Designing a minibinder against MraZ

The target is the transcriptional regulator MraZ, from the Terrabacteria group.

Target sequence: MFMGEYNHTIDTKGRIIVPSKLRDALGDEFVVTLGLDGCLFVYPNDEWLNFVNQLKGLPGTKDARQLQRYFMAGAVTCEADKQGRILIPSKLREHAGLEKDVVFVGVLSKIEIWSKERWECNNNYDNVNEIAEHMSDFGLSF

Starting binder sequence: SSVASIVEAMLEKYRKIKKEGNKEEVEKFISNVQELKKTAAEKGDSEALNIALDLGTLIKKLN

Backbone model:
Amino acid sequence: MFMGEYNHTIDTKGRIIVPSKLRDALGDEFVVTLGLDGCLFVYPNDEWLNFVNQLKGLPGTKDARQLQRYFMAGAVTCEADKQGRILIPSKLREHAGLEKDVVFVGVLSKIEIWSKERWECNNNYDNVNEIAEHMSDFGLSF
Amino acid sequence: SSVASIVEAMLEKYRKIKKEGNKEEVEKFISNVQELKKTAAEKGDSEALNIALDLGTLIKKLN
Repeated sequence: MFMGEYNHTIDTKGRIIVPSKLRDALGDEFVVTLGLDGCLFVYPNDEWLNFVNQLKGLPGTKDARQLQRYFMAGAVTCEADKQGRILIPSKLREHAGLEKDVVFVGVLSKIEIWSKERWECNNNYDNVNEIAEHMSDFGLSF
Repeated sequence: SSVASIVEAMLEKYRKIKKEGNKEEVEKFISNVQELKKTAAEKGDSEALNIALDLGTLIKKLN
């Protein structure tokens, strides 16, 4: 399972080093796609298949088809080089605003890649209680 | 992150419910996650959707 925050940089060609602590579980080849809230999602191949199955489990509404298209059309396979670097395609870099300072965030089954600027705006621990209350409305309480 | 912490806490709750062997509570938990996923997708609630998708993946692996 992926955990922790790792600060790295992306170069002008769009190359970034995958944190060494994440490499074994991620494997040599993995999927990068558009994430929610302006980040990128990174999945090992087996977890990518699990995620796709979760998308297929949504009802057949227009919103669900748009979500499926969003994640599937944005997805690319990446392969780390011998130094542990991957190339983030320009379309994905533009989506996530990746220019220099980036943060890898371990989120159990996946990794998120954020610009450091967006991470600081979106990683607001003050709203955890609001999220917990929202989830309890669905019978998912702590 | 907030998402990771919430998913981890909910996953631990699921493990306790499953260990106690109460099949009705297990099915209710799964149903609640599916309803959260459906509602979050319909409303465009990206945080709730992220949580529900991750939970759905992880609880399925525990079955």

Every structure and binding change described here is a computed prediction, not a measurement.

1. What E8K with E35G does to predicted binding, relative to the starting design, is reduce it sharply. The binder's E8, in helix 1, only grazes target L108, while E35, in helix 2, rests against target F138. The candidate has no reliable bound structure. Glycine removes a side chain and tends to loosen helices, which may explain the loss, though either swap could be responsible. The starting design remains the template, the best design so far and the base for the next swaps.

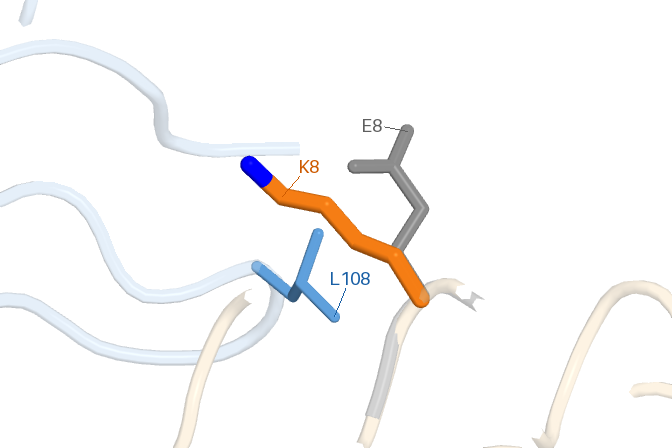
E8K overlaid on the template's pose near target L108, with the old side chain in gray, the new one in orange and the target in blue. Each close-up shows one of several predicted models, with close polar atoms joined by dashes; the description keeps to bonds found in a majority of the models.

2. Our model estimates that A4L with L49W greatly diminishes binding. In the template, binder A4 sits against target V107, and L49, in helix 3, meets target L36 and L67. Both swaps add bulk where the surfaces already touch, so crowding is a plausible reason the model cannot place this candidate with confidence.

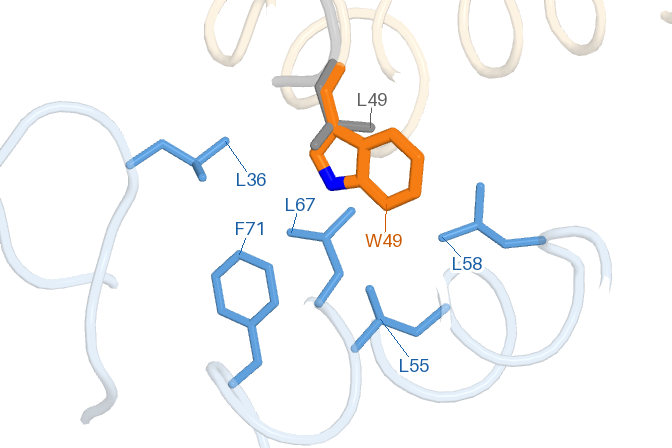
L49W overlaid on the template's pose, with target L36, L55, L58, L67 and F71.

3. Our calculations indicate that L49N with K61W strongly disfavors complex formation. Asparagine puts a polar group where binder L49 meets two target leucines, and tryptophan cannot keep binder K61's salt bridge to target E47. No dependable complex emerges, and either change could account for that.

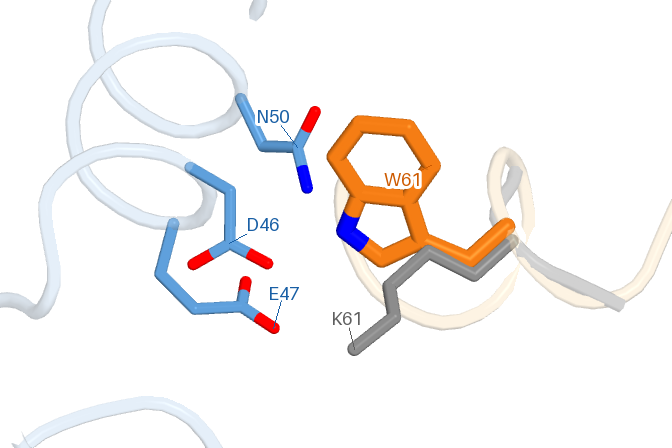
K61W overlaid on the template's pose, with target D46, E47 and N50.

4. Think of A41K with L53I as a major downgrade to predicted binding. Binder A41 hardly reaches target L58 and D63, whereas L53 nestles against target F51, Q54 and L55. The new contacts are uncertain. Isoleucine branches closer to the backbone than leucine and may fit that patch poorly, or the long, charged lysine may be the problem.

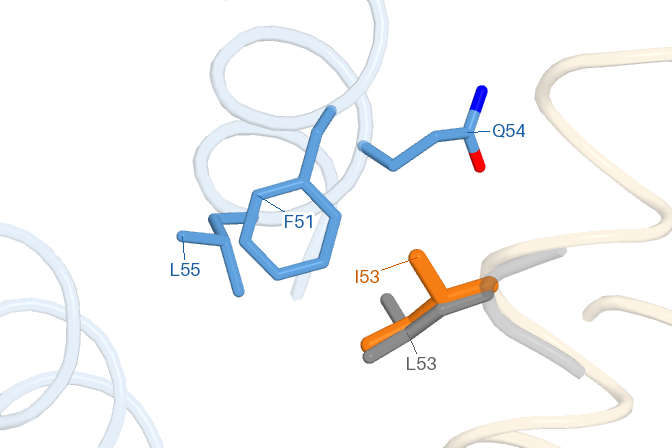
L53I overlaid on the template's pose, with target F51, Q54 and L55.

5. What I6L with G56S does to modelled binding is reduce it. Binder I6 lies against target I131, M135 and F142, and the backbone of G56 hydrogen-bonds to target Q54. Both swaps are chemically modest, yet the candidate has no convincing placement, and the contacts do not say why.

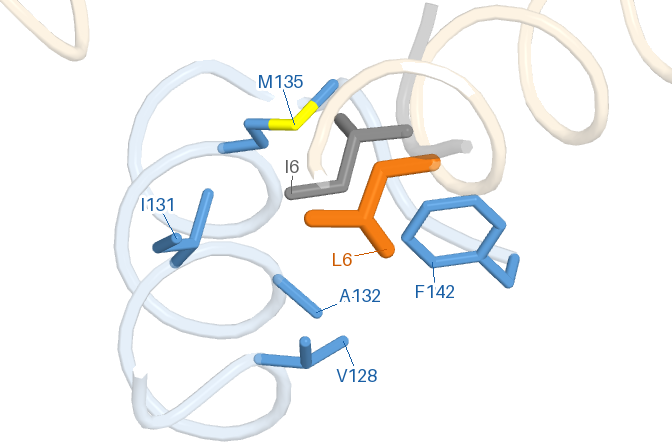
I6L with target V128, I131, A132, M135 and F142.

6. Our model estimates that L36M with E47H leaves binding about the same. The binder's new methionine touches target M135, F138 and L140, just as the leucine does. Binder E47 hydrogen-bonds to target N127 and leans on I131, while histidine gives up both contacts and only brushes target D37. This suggests that position 36 accepts another flexible hydrophobic residue and that the glutamate's contacts are dispensable. Neither swap is kept.

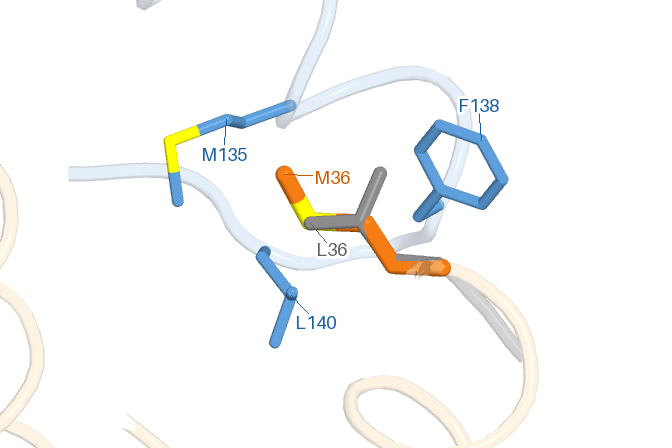
Binder L36M with target M135, F138 and L140.

7. Our calculations indicate that E35N with A41G heavily disfavors the complex. Binder E35 normally lies along target F138, and A41 is just within reach of target L58 and D63. There is no trustworthy structure to inspect, but both replacements are poorer helix formers, so helix 2 may be less stable.

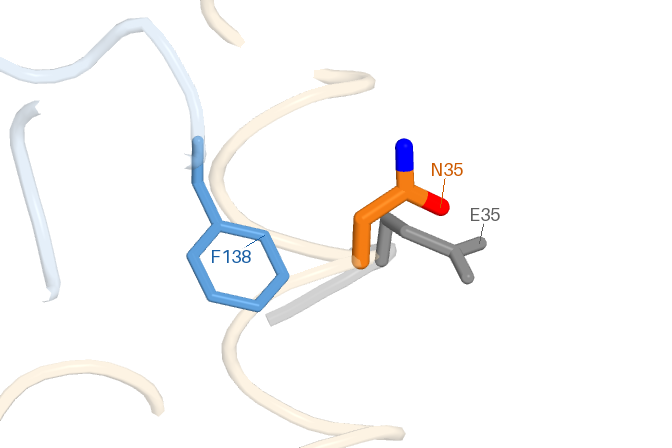
E35N with target F138.

8. Think of E8F with S46Y as a steep downgrade in expected binding. Binder E8 has little contact to lose at target L108, but S46, at the start of helix 3, hydrogen-bonds to target D37. The candidate's placement is unresolved. Tyrosine keeps a hydroxyl but carries it on a large ring, probably too far out to make the same bond.

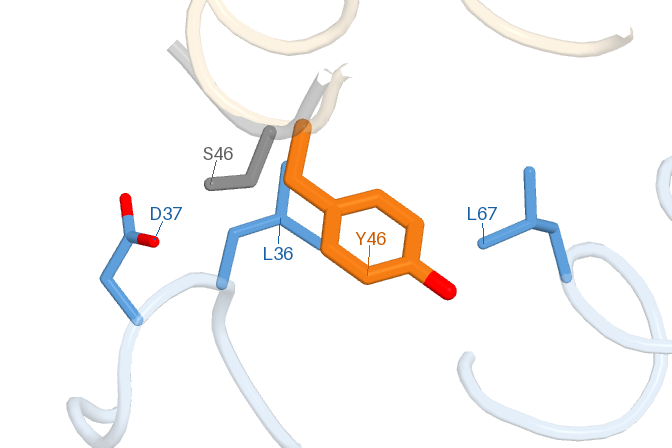
S46Y with target L36, D37 and L67.

9. What N32D with E42Q does to predicted binding is cut it severely. Binder N32 hydrogen-bonds to the backbone of target F138 and G139 and touches F138 and L140, while E42 merely skims target D63. Aspartate adds a negative charge and lacks asparagine's side-chain hydrogen-bond donor. That may be why the model finds no secure fit, though the swaps are not tested separately.

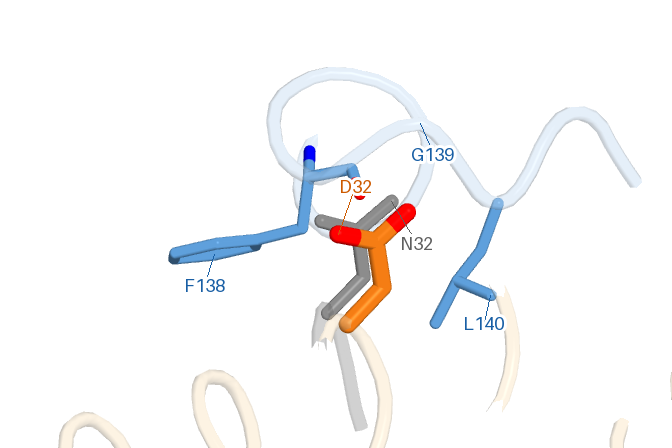
N32D with target F138, G139 and L140.

10. Our model estimates that A41N with S46Y weakens binding by a wide margin. It offers no reliable complex. Tyrosine again replaces the serine that bonds to target D37, and asparagine brings a polar group near target L58 and D63. A second loss with S46Y adds to the suspicion that this site needs a small residue, without proving it.

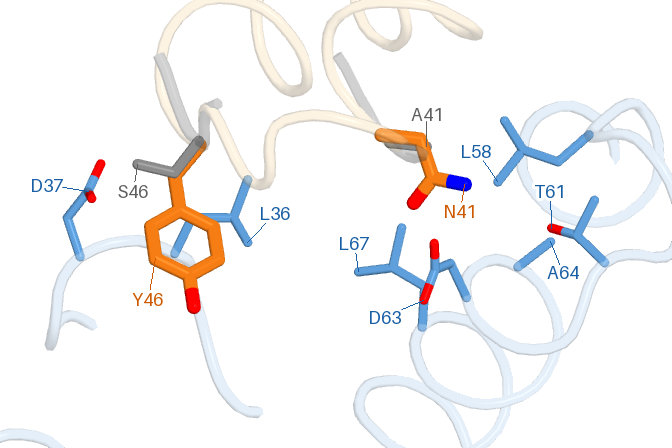
S46Y and A41N overlaid on the template's pose, with target L36, D37, L58, D63 and L67.

11. Our calculations indicate that D54Q with K61R strongly disfavors association with the target. Both binder residues form salt bridges in the template, D54 with target K110 and K61 with target E47. Arginine keeps its charge while glutamine is neutral, so the bridge to K110 seems the likelier casualty, although the new geometry is too uncertain to confirm it.

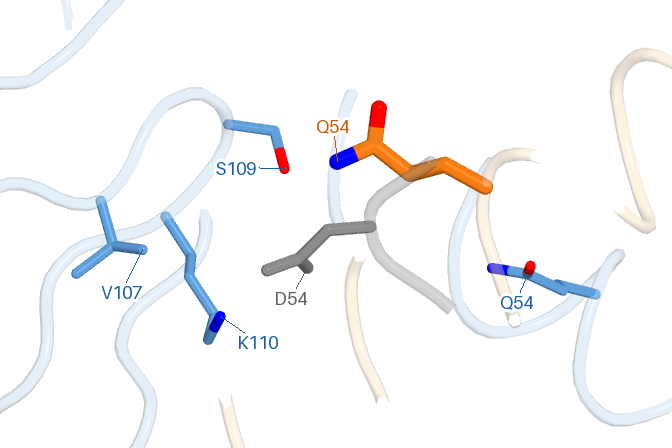
Binder D54Q with target Q54, V107, S109 and K110.

12. Think of I6F with L36W as a large step down in computed binding. Binder I6 touches target I131, M135 and F142, and binder L36 touches target M135, F138 and L140. The replacements are still hydrophobic, but no well-defined complex results. Large, rigid rings may not fit a patch that is already filled.

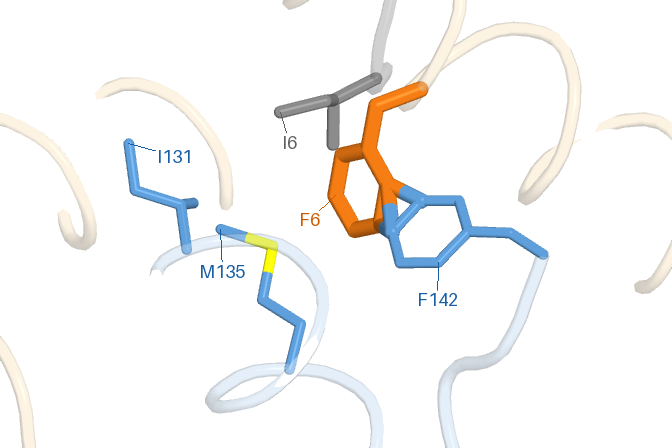
I6F with target I131, M135 and F142.

13. What V7N with N50L does to modelled binding is lower it drastically. Binder V7 makes a hydrophobic contact with target L108, while binder N50 rests on target L36 and hydrogen-bonds to K110 and E112. The model cannot settle on a bound arrangement. Each swap reverses the local chemistry, plausibly costing an oily contact at one site and hydrogen bonds at the other.

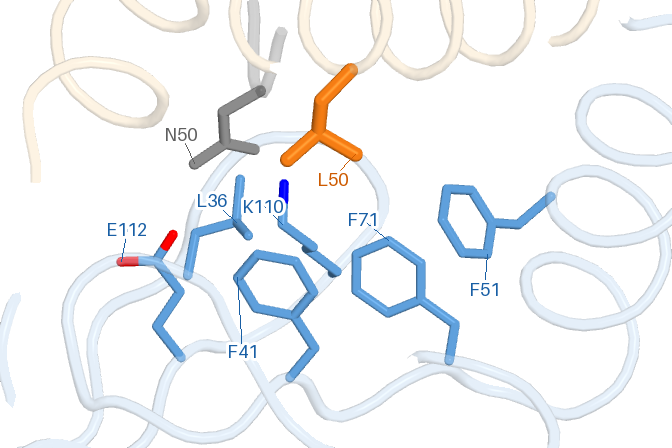
Binder N50L with target L36, F41, F51, F71, K110 and E112.

14. Our model estimates that M10L with A41I greatly boosts binding. Where binder A41 scarcely reaches target L58 and D63, isoleucine presses against both and adds L67. Binder L10 keeps methionine's contacts with target L140 and F142 but drops M135 and S141. Elsewhere, binder S1 gains a backbone hydrogen bond to target Y125, and I6 trades target M135 for A132. Binder K13 loses a hydrogen bond to target S141, as does K37 to the backbone of target Q54. Filling the space beside position 41 is an appealing explanation, but the credit belongs to the pair. This candidate becomes the template.

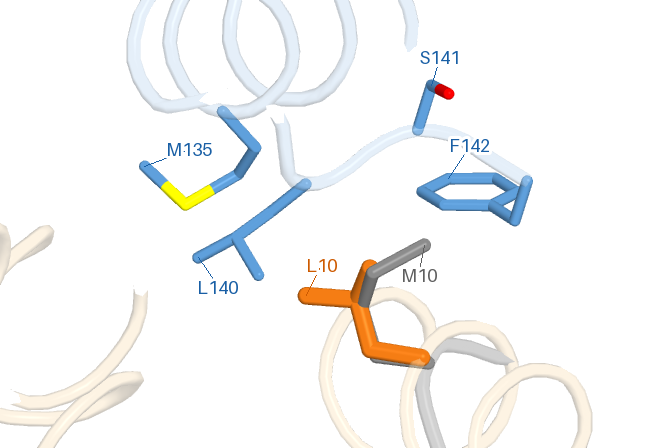
M10L with target M135, L140, S141 and F142.

15. Our calculations indicate that E47L with K60S favors complex formation. In the current template, binder E47 touches target I131, and leucine reaches both I131 and Y125, so a nonpolar side chain may suit this surface better. Binder K60 grazes target N53 and Q54, and serine grazes only Q54. Binder V3 and L10 pick up contacts with target V107 and S141, respectively, while S1 and S2 lose hydrogen bonds to target Y125, N124 and N127. Both swaps are carried forward.

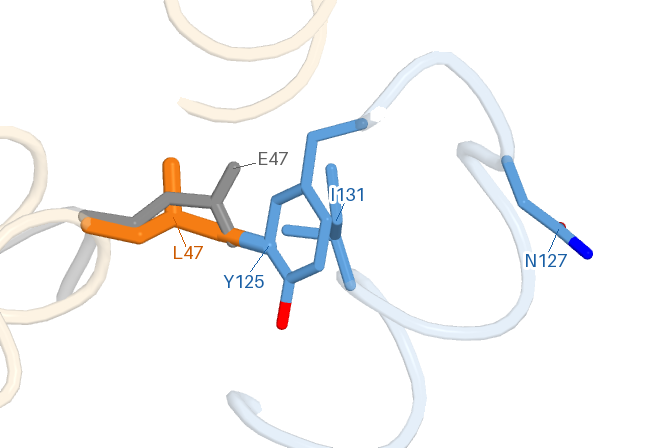
Binder E47L with target Y125, N127 and I131.

16. Think of S2K with I41Y as a downgrade to predicted binding. Binder S2 hydrogen-bonds to the backbone of target Y125, whereas lysine bonds to the backbone of N123 and lies along D126, V128 and I131. Binder Y41 keeps target D63 and L67 and adds a hydrogen bond to Q66, but loses L58. Binder K37 also regains its bond to the backbone of target Q54. These added contacts do not explain the decline, though losing the hydrophobic fit against target L58 might. The template stays as it is.

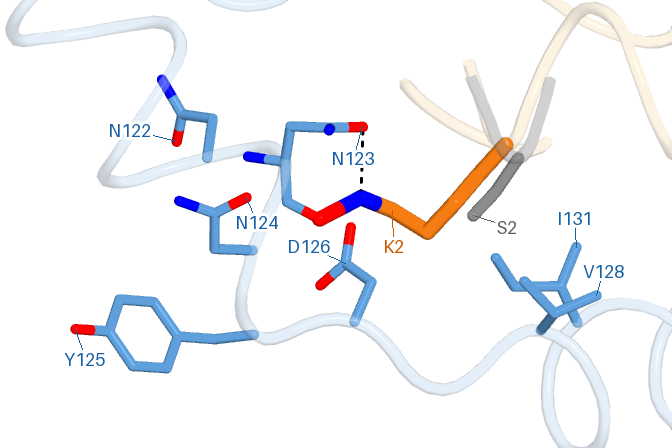
S2K with target N123, Y125, D126, V128 and I131.

17. What E8Y with G56A does to computed binding is improve it. Binder E8 rests on target L108 in this template, and tyrosine extends that contact to target M1 and M3. Binder A56 sits against target Q54 in place of glycine's backbone hydrogen bond, and binder D54 gains a hydrogen bond to target S109. The ring may cover more hydrophobic surface, and alanine may steady helix 3. The similar E8F appears in a losing candidate, but on an earlier template and alongside S46Y. E8Y and G56A both join the template.

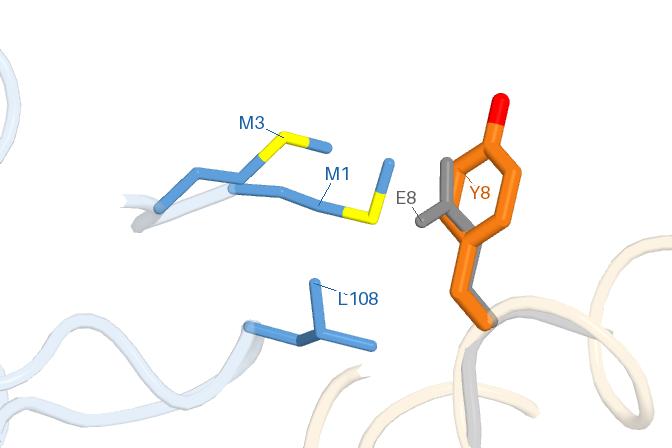
E8Y with target M1, M3 and L108.

18. Our model estimates that S2P with A40F sharply diminishes binding. Binder S2 now only brushes target N127, V128 and I131, and A40 has no consistent target contact, so lost contacts hardly explain why the candidate lacks a credible bound structure. Proline's constrained backbone or phenylalanine's bulk may disturb the binder's own shape. Neither swap is kept.

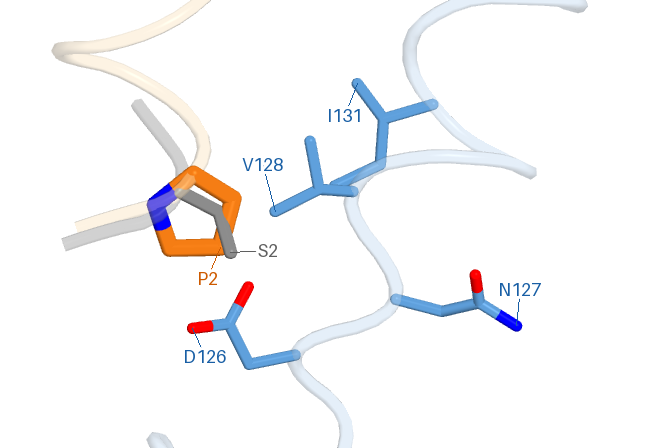
S2P overlaid on the template's pose, with target D126, N127, V128 and I131.

The best design is candidate 17, which carries E8Y, M10L, A41I, E47L, G56A and K60S. It is predicted to bind far better than the starting design, and its interface is modelled with confidence.

Final sequence: SSVASIVYALLEKYRKIKKEGNKEEVEKFISNVQELKKTAIEKGDSLALNIALDLATLISKLN

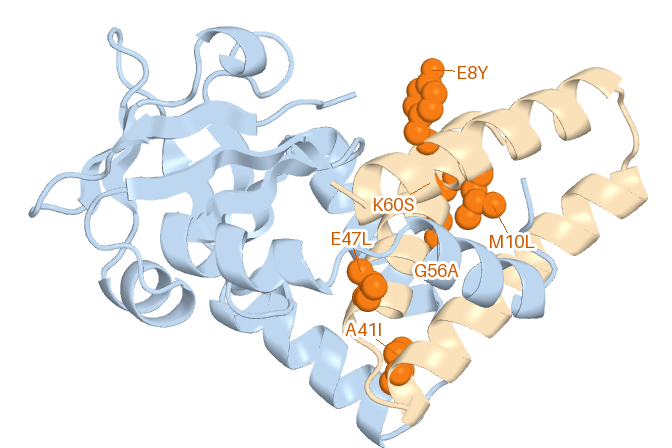
The whole final complex, with the target in pale blue, the binder in pale orange and the side chains that differ from the start as orange spheres.

For MraZ, the predictions favor well-fitted hydrophobic side chains on all three binder helices. Binder I6, L10, F29, V33, L36, L47 and I51 cover the target's I131, M135, F138, L140 and F142. Binder I41, L49 and L53 meet the patch formed by target L36, F51, L58 and L67, while V3, V7 and Y8 reach target V107, L108, M1 and M3. The favored changes put medium aliphatic residues at binder positions 10, 41 and 47, tyrosine at 8, and small residues at 56 and 60. Because they arrive in pairs, their individual contributions remain inferences.

The predictions also favor keeping the binder's polar anchors: N32 against the target backbone at F138 and G139, a small S46 beside target D37, N50 bonded to target K110 and E112, an acidic D54 opposite target K110, and a basic K61 opposite target E47. With the same caution about pairs, they argue against large rings at binder positions 6, 36, 46 and 49, polar replacements at 7 and 49, glycine in helix 2, and swaps that remove either salt bridge.